The binder covers a mixed surface of helices, strands and loops on a DUF4123 domain-containing protein from Enterobacterales, where hydrophobic side chains lie among charged ones. The binder is an antibody Fv, with residues numbered sequentially along each chain and labelled heavy or light. Every structure and binding outcome here is a prediction from a modelled interface, not a measurement.

Target sequence: MPEQHYAHRERVQLSEDSEILKLYALVDGIQYDRFFDEPLEEAAGVRSLFSLPEDKVLACAGPWLLDESDLSQEHLTKIRQLERNYPAVSWLISEQPFFTLARHFESSLRVSLPSKETGLFRFYDCRVLKMLPELLSSQQMTHLMKYAVRWIFLYEGKVSGYQIDRESLSVSMLRSYAENKEKS

Starting design: VH: EVQLVQSGAEVKKPGSSVKVSCKASGGTFSRDEISWVRQAPGQGLEWMGGIISIIGTTNYAQKFQGRVTITADESTSTAYMELSSLRSEDTAVYYCARSEDFIFDLIGPFESWGQGTLVTVSS VL: NFMLTQPHSVSESPGKTVTISCTRSSGSIDSPGLYWYQQRPGSAPTTVIYRGKKRASGVPDRFSGSIDSSSNSASLTISGLKTEDEADYYCQSYDLINEIRVFGGGTKLTVL

The predicted pose of the binder on its target:
């Protein structure tokens, strides 16, 4: 049931402050394909973030942004199954429309390395996402979270994440908590 | 510039184990992928497995699953490969190789290679 | 799983051009993680081509890489052959699903 998911609960709690908040899932395409033995495909509310021609071969294996309001029940069920088994799903709570988030995160995928080569930043892999405070400066983290209110994910049985303080424009870690298995 | 220095050659008996070390200097060791690649006499390169210590990920080629263990010690910037239940077919030069900053490039090339370690398994 | 198939050996005279092929058995050759390595006798390998096409730093312009999607193959082309180019050449690709690396069988280049 979608209303029992931790990301739905957090969106509802934040919306009690009279904000119109949307829920998006960021999904690692490699891990999805590994779990289901089939790649993600574009559909209503399901879009690859790799839209540039040079990235086309990465499209199914890269990050996917999912608009929770447009997802079928089948997709929602599969994403929740994936999340419970692989560190492949994170959730963004945001006031922004889908296109704004998609462009922002797509522009954040390519980074300049010390070798002057261009690298692929895998912030959509929760193993990397968990380590962002050790990988990024405060300014870089604030930039990455520019259009999000909260960025939360299940990792090793605990819900973790980040929030941005609107007054100081600084990002802080949310206190982790265990995910309740009530509806077993 | 990252340099990889491996432990010296070893002669082993069948059924024993060998542990080869690879010490890195320079770079961002915990973020890098350190792989092990072997080359039997007159044969091609064969990827055995690799480790990315900052995210705790270790992957092995299916052929070596159950016999190879790859570990890393971040405090000394040293990776290890241990191969057990040695056979004469395991006689090879074993290389470590580094792919820079895996966090930002899932599928990078091996930018640096160790000098190789000859392991001879004789019956 | 997939295999990368290379000719066992190729030979050509100094000043001429040689092409070494690398054919992928399943999945696309144009997927991420395709590299070419050069290994001279008694030495560790070195990278010569990144992502099928891009020369590594310090590699001469006479080395080039290409992809042919219709035959599901990559090619390493060396023009203006020099005796110092005599080496073994390996292609390498990545299995995205299983997160493993796969080497081709290698090609011995002989320069007469």
């Amino acid at each position: 049931m979608p209303e029992q998911h931790y990301a739905h609960r957090e969106r509802v709690q934040l919306s009690e402050d009279s904000e119109i908040l949307k829920l998006y899932a960021l999904v690692d395409g490699i891990q999805y394909d590994r779990f289901f033995d089939e790649p993600l495909e574009e559909a209503a509310g399901v879009r690859s973030l790799f839209s540039l021609p040079e990235d086309k071969v990465l499209a199914c294996a890269g990050p996917w942004l999912l608009d929770e309001s447009d997802l079928s029940q089948e997709h929602l069920t599969k994403i929740r199954q994936l999340e419970r088994n692989y560190p492949a799903v994170s959730w963004l709570i945001s006031e922004q429309p889908f296109f704004t988030l998609a462009r922002h995160f797509e522009s954040s995928l390519r980074v300049s390395l010390p070798s002057k080569e261009t690298g692929l930043f895998r912030f959509y892999d929760c193993r990397v996402l968990k380590m962002l405070p050790e990988l990024l400066s405060s300014q870089q983290m604030t930039h990455l979270m520019k259009y999000a209110v909260r960025w939360i994910f299940l990792y090793e049985g605990k819900v973790s994440g980040y929030q941005i303080d609107r007054e100081s424009l600084s990002v802080s870690m949310l206190r982790s908590y265990a995910e309740n298995k009530e509806k077993s | 510039e990252v340099q990889l220095v491996q432990s010296g050659a070893e002669v082993k008996k069948p059924g024993s184990s060998v542990k080869v070390s690879c010490k890195a200097s320079g770079g961002t060791f915990s973020r890098d992928e350190i792989s092990w690649v072997r080359q039997a006499p007159g044969q091609g390169l064969e990827w055995m497995g690799g480790i990315i210590s900052i995210i705790g990920t270790t992957n092995y080629a299916q052929k070596f699953q159950g016999r190879v263990t790859i570990t890393a010690d971040e405090s000394t910037s040293t990776a290890y490969m241990e191969l057990s239940s040695l056979r004469s077919e395991d006689t090879a030069v074993y290389y470590c190789a580094r792919s820079e900053d895996f966090i930002f490039d899932l599928i990078g090339p091996f930018e640096s290679w160790g000098q190789g370690t000859l392991v001879t398994v004789s019956s | 799983n997939f295999m990368l198939t290379q000719p066992h050996s190729v030979s050509e005279s100094p000043g001429k051009t040689v092409t070494i092929s690398c054919t992928r058995s399943s999945g696309s050759i144009d997927s991420p993680g395709l590299y070419w390595y050069q290994q001279r006798p008694g030495s560790a390998p070195t990278t010569v081509i990144y992502r099928g096409k891009k020369r590594a730093s310090g590699v001469p312009d006479r080395f080039s890489g290409s992809i042919d999607s219709s035959s599901n193959s990559a090619s390493l082309t060396i023009s203006g052959l020099k005796t110092e180019d005599e080496a073994d050449y390996y292609c390498q690709s990545y299995d995205l699903i299983n997160e493993i690396r796969v080497f081709g069988g290698g090609t011995k280049l002989t320069v007469l």

Each mutant is made from the best design so far, called the reference, and compared with it.

## Light I97K

Light I97, in CDR-L3, rests against target D33 and R34, and its backbone hydrogen-bonds to R34. What does lysine do here?

Prediction: Computed binding goes up, and this mutant becomes the reference. Lysine keeps those contacts and adds salt bridges to target D33 and D37, while light L96 gains contact with target I30. Pairing a positive charge with this acidic patch probably explains the gain.

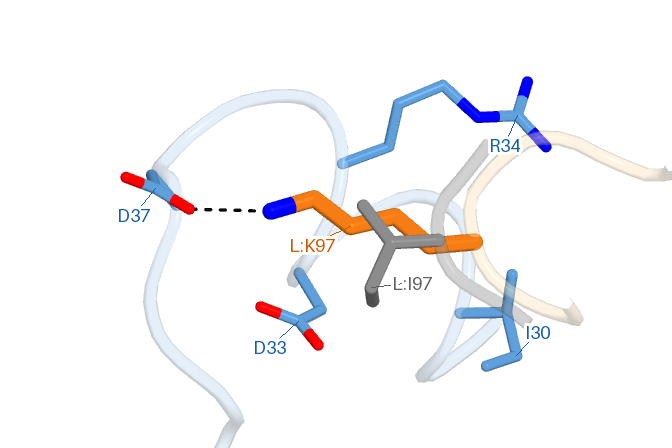
Light I97K, with the old side chain gray, the new one orange, and target I30, D33, R34 and D37 blue. Throughout, dashed lines are the polar contacts of just the one model drawn; some don't hold up in repeat predictions, and the text doesn't count them.

## Heavy D105S

Heavy D105, in CDR-H3, lies against target G119. How does serine compare?

Prediction: The mutant is superior by the score, and the substitution is kept. Serine only grazes the target. Heavy F102 gains contact with target R122, while heavy E100 and F104 lose some contacts. Removing the aspartate may matter more than anything serine adds.

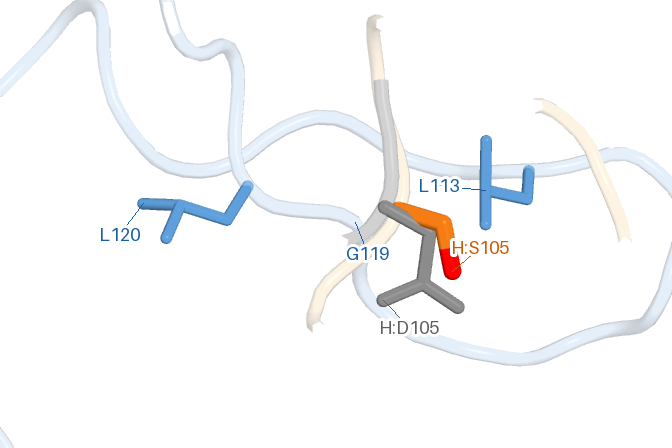
Heavy D105S beside target L113, G119 and L120.

## Heavy I103G

Heavy I103 packs against target V128 and L135 and shares a backbone hydrogen bond with target R122. What happens when glycine removes its side chain?

Prediction: Computed binding goes down sharply, and the reference stays. The mutant cannot be placed reliably on the target. Glycine probably gives up hydrophobic packing and loosens CDR-H3.

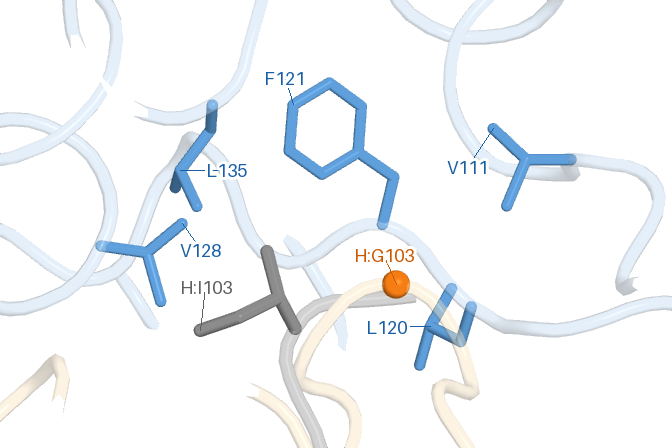
Heavy I103G with target V111, L120, F121, V128 and L135.

## Light S31G and Y50T

Light S31, in CDR-L1, brushes target V57, and the framework residue light Y50 leans on target E117. What follows from glycine at 31 and threonine at 50?

Prediction: Predicted binding is essentially unchanged, and neither substitution is kept. Glycine skims target V57 and L58, threonine finds no lasting partner, and light R51 loses its salt bridge to target E117. The lost contacts seem to contribute little, though the substitutions could offset each other.

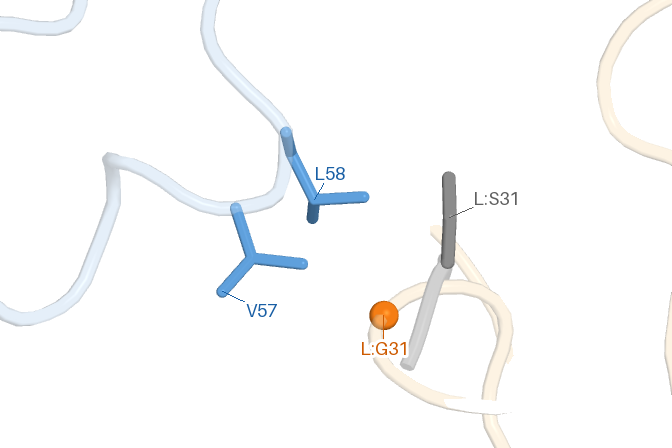
Light S31G near target V57 and L58.

## Heavy S105M

Heavy S105 makes only faint contact with target L113, G119, L120 and R122. Does the longer methionine make a difference?

Prediction: The predicted effect is about neutral, so serine remains. Methionine settles against target L120 and R122 without evident benefit. That two such different uncharged residues fare alike suggests that the earlier gain comes from losing aspartate.

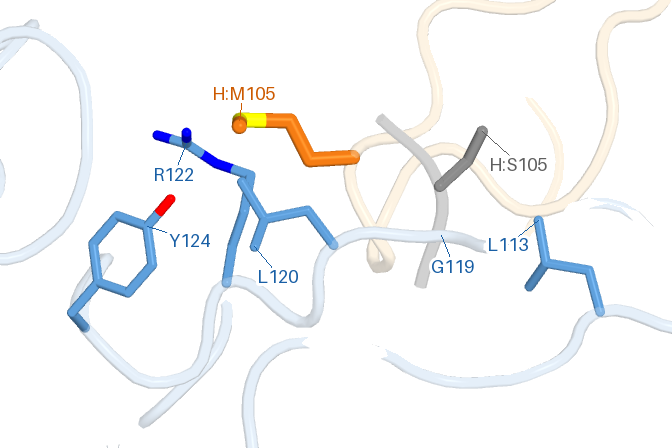
Heavy S105M among target L113, G119, L120, R122 and Y124.

## Heavy I54Q and I103L

Heavy I54, in CDR-H2, touches target L135 in this reference, while heavy I103 meets target V128, L135 and the R122 backbone. How do glutamine at 54 and leucine at 103 fare together?

Prediction: The pair is far inferior by the score and is dropped. No dependable binding geometry emerges. Added polarity at 54 or altered branching at 103 could disturb the hydrophobic fit, but their effects cannot be separated.

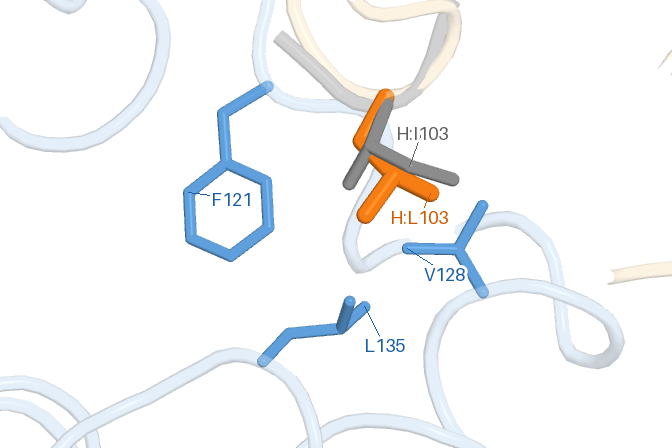
Heavy I103L with target F121, V128 and L135.

## Heavy I55E

Heavy I55, in CDR-H2, lies against target R127. What if glutamate faces that arginine instead?

Prediction: The substitution is predicted to weaken binding greatly, so isoleucine stays. The modelled complex is too uncertain to show whether a salt bridge forms. Arginine has a hydrocarbon stem as well as a charged tip, and nonpolar packing may be what this position needs.

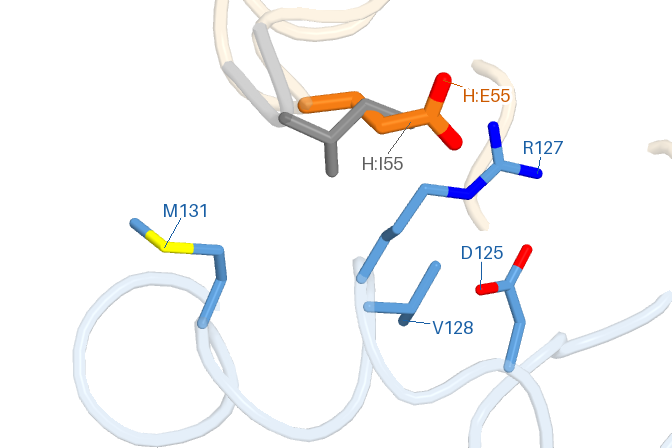
Heavy I55E laid onto the reference's pose, with target D125, R127, V128 and M131.

## Heavy I54W

Heavy I54 sits against target L135. What is the effect of tryptophan, also hydrophobic but much larger?

Prediction: The predicted effect is strongly negative, and the reference holds. The mutant's position on the target is unresolved. The rigid double ring may be too bulky to sit against this helical surface.

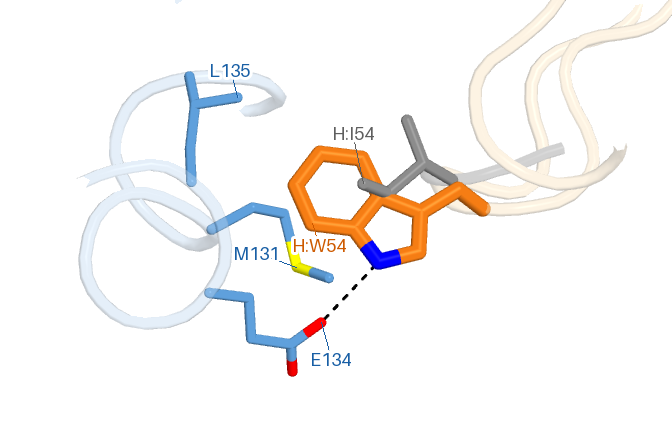
Heavy I54W beside target M131, E134 and L135.

## Heavy T57I and G108R

Heavy T57, in CDR-H2, just reaches target R127, and heavy G108, in CDR-H3, has no stable contact. What do isoleucine at 57 and arginine at 108 bring?

Prediction: Predicted binding is improved, and both substitutions enter the reference. Isoleucine packs against target R127, while the new arginine sits near the like charge of target R122. Heavy F102 and F104 gain contact with target V128 and L113, respectively. Heavy R31 loses target L135, and light R51 loses its salt bridge to target E117. The added packing may outweigh these costs, but neither substitution can be credited alone.

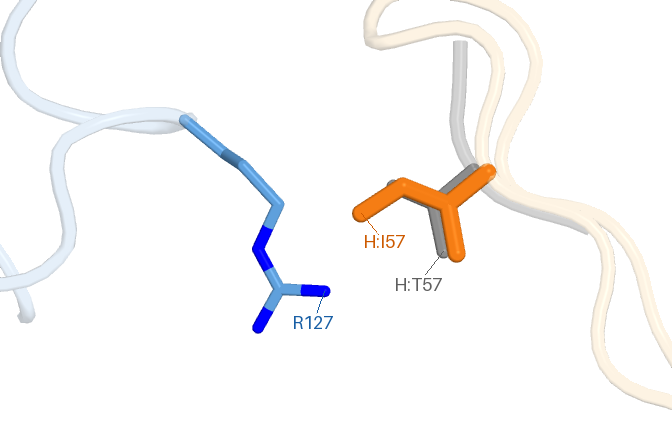
Heavy T57I next to target R127.

## Heavy F102W

Heavy F102, in CDR-H3, now rests on target R122 and V128. How does tryptophan fare here?

Prediction: The substitution is predicted to strengthen binding and is carried forward. Tryptophan keeps both contacts, and its backbone hydrogen-bonds to target R122. New hydrogen bonds also join heavy E100, S105 and L106 to target S115, L120 and R122, respectively. The close approach of heavy R108 to target R122 disappears, as does the contact of heavy F104 with target L113. The larger ring plausibly seats the whole loop better.

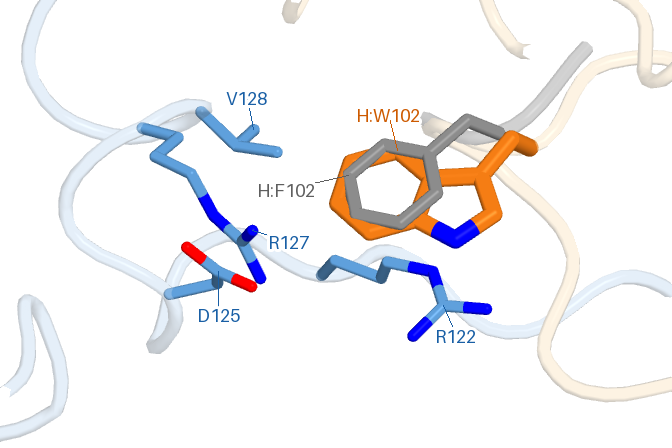
Heavy F102W with target R122, D125, R127 and V128.

## Heavy I54Y and light L96D

Heavy I54 now touches target M131. Light L96, in CDR-L3, contacts target I30 and hydrogen-bonds through its backbone to target R34. What happens with tyrosine and aspartate in their respective places?

Prediction: Predicted binding is greatly reduced, and neither is retained. The model gives no trustworthy arrangement of the complex. Tyrosine may crowd the helix, as suspected for tryptophan at 54, and aspartate is a poor partner for target I30. Either or both could be responsible.

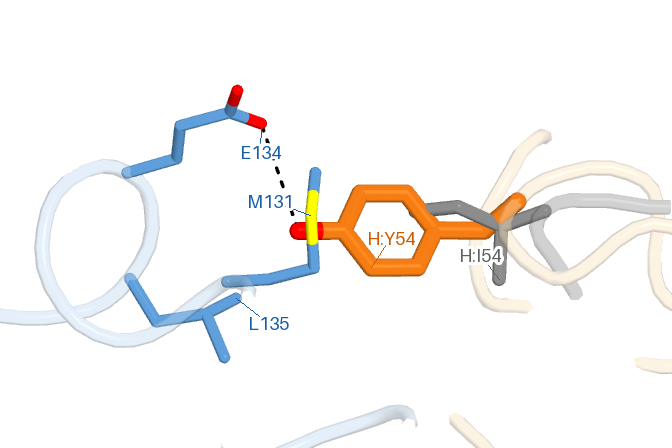
Heavy I54Y near target M131, E134 and L135.

## Heavy E100Y

Heavy E100, in CDR-H3, hydrogen-bonds to target S115. What does tyrosine change?

Prediction: The mutant is inferior by the score, so glutamate stays. Tyrosine lies against target P114 but loses the bond to S115, and light L96 loses its backbone bond to target R34. The ring's packing apparently does not repay those losses.

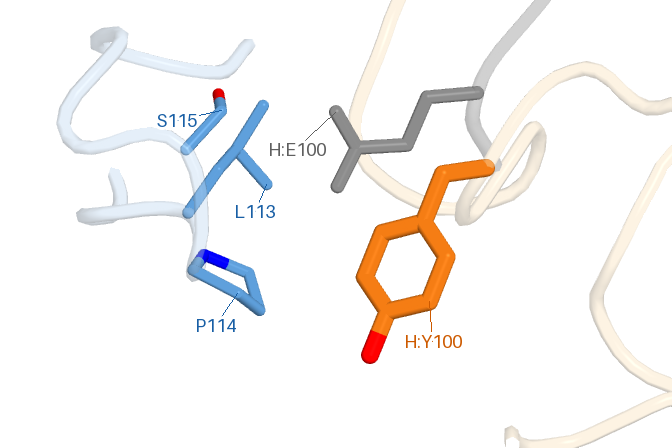
Heavy E100Y with target L113, P114 and S115.

## Light K97T

Light K97 forms salt bridges with target D33 and D37, and both packs against and hydrogen-bonds to target R34. How does the short, neutral threonine compare?

Prediction: Computed binding goes down, and lysine is retained. Threonine keeps only the packing against target R34, and heavy L106 loses its backbone bond to target R122. Lysine's reach and charge probably both matter.

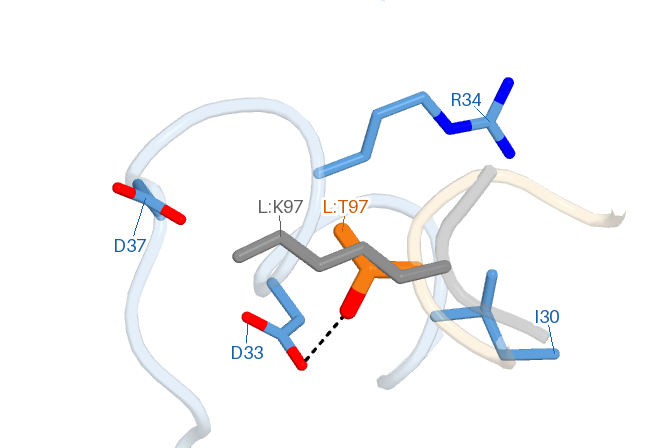
Light K97T beside target I30, D33, R34 and D37.

## Heavy W102Y

Heavy W102 covers target R122 and V128, with a backbone hydrogen bond to R122. What happens with another aromatic residue, tyrosine?

Prediction: The predicted effect is strongly negative, and tryptophan stays. Tyrosine touches and hydrogen-bonds to target R122 but loses V128. Heavy E100, S105 and L106 lose hydrogen bonds, although heavy R31 and L106 gain packing. Since phenylalanine also reaches target V128, the likely problem is tyrosine's hydroxyl, which may pull the ring and loop out of position.

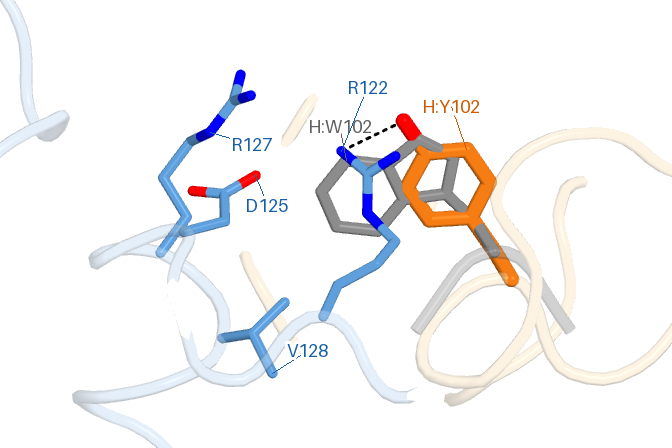
Heavy W102Y among target R122, D125, R127 and V128.

## Heavy I103R

Heavy I103 now nestles among target F121, V128 and L135, still bonded to the target R122 backbone. What does arginine do here?

Prediction: The mutant is far inferior by the score and is set aside. Its contacts cannot be assigned with confidence. Burying a charge in this hydrophobic patch is probably costly, and together with the glycine result this suggests a need for a well-fitting nonpolar side chain.

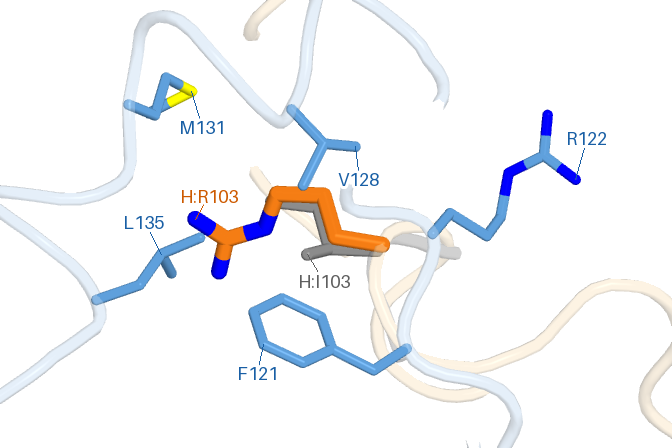
Heavy I103R with target F121, R122, V128, M131 and L135.

## Light K97E

Light K97 pairs with target D33 and D37 and also contacts R34. What if glutamate reverses its charge?

Prediction: Computed binding goes down steeply, and the reference stands. Glutamate touches target I30 and keeps the backbone bond to R34, but loses both salt bridges and sits near the negative D33. Light E99 also loses its packing and salt bridge with target R34. Charge likely explains the order at this position: lysine ahead of the neutral residues, and glutamate well behind.

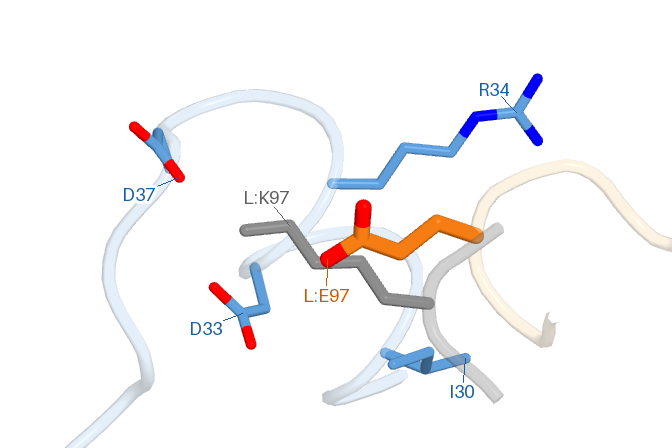
Light K97E near target I30, D33, R34 and D37.

## The resulting design

The best design combines light I97K with heavy T57I, F102W, D105S and G108R. Its predicted binding is greatly improved over the start, and its interface is modelled with confidence.

Final sequences: VH: EVQLVQSGAEVKKPGSSVKVSCKASGGTFSRDEISWVRQAPGQGLEWMGGIISIIGITNYAQKFQGRVTITADESTSTAYMELSSLRSEDTAVYYCARSEDWIFSLIRPFESWGQGTLVTVSS VL: NFMLTQPHSVSESPGKTVTISCTRSSGSIDSPGLYWYQQRPGSAPTTVIYRGKKRASGVPDRFSGSIDSSSNSASLTISGLKTEDEADYYCQSYDLKNEIRVFGGGTKLTVL

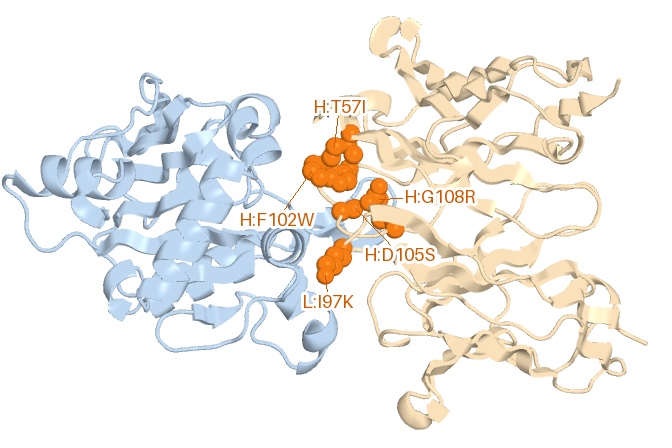
The whole final complex, with the target pale blue, the binder pale orange and side chains that differ from the start as orange spheres.

What does this target want from a binder?

The predictions favor a CDR-H3 whose backbone hydrogen-bonds to target L120 and R122 while its side chains cover the nearby hydrophobic surface. Heavy W102 lies on target R122 and V128, heavy I103 on target F121, V128 and L135, and heavy F104, never varied, on target V111 and F121. Heavy 100 does better with glutamate than tyrosine, and heavy 105 with an uncharged residue.

On either side, the predictions favor isoleucines at heavy 54 and 55, against target M131 and R127, and lysine at light 97, facing target D33 and D37. They argue against glycine or arginine at heavy 103, tyrosine at heavy 102, a bulky ring at heavy 54, and negative charge at heavy 55 or light 97.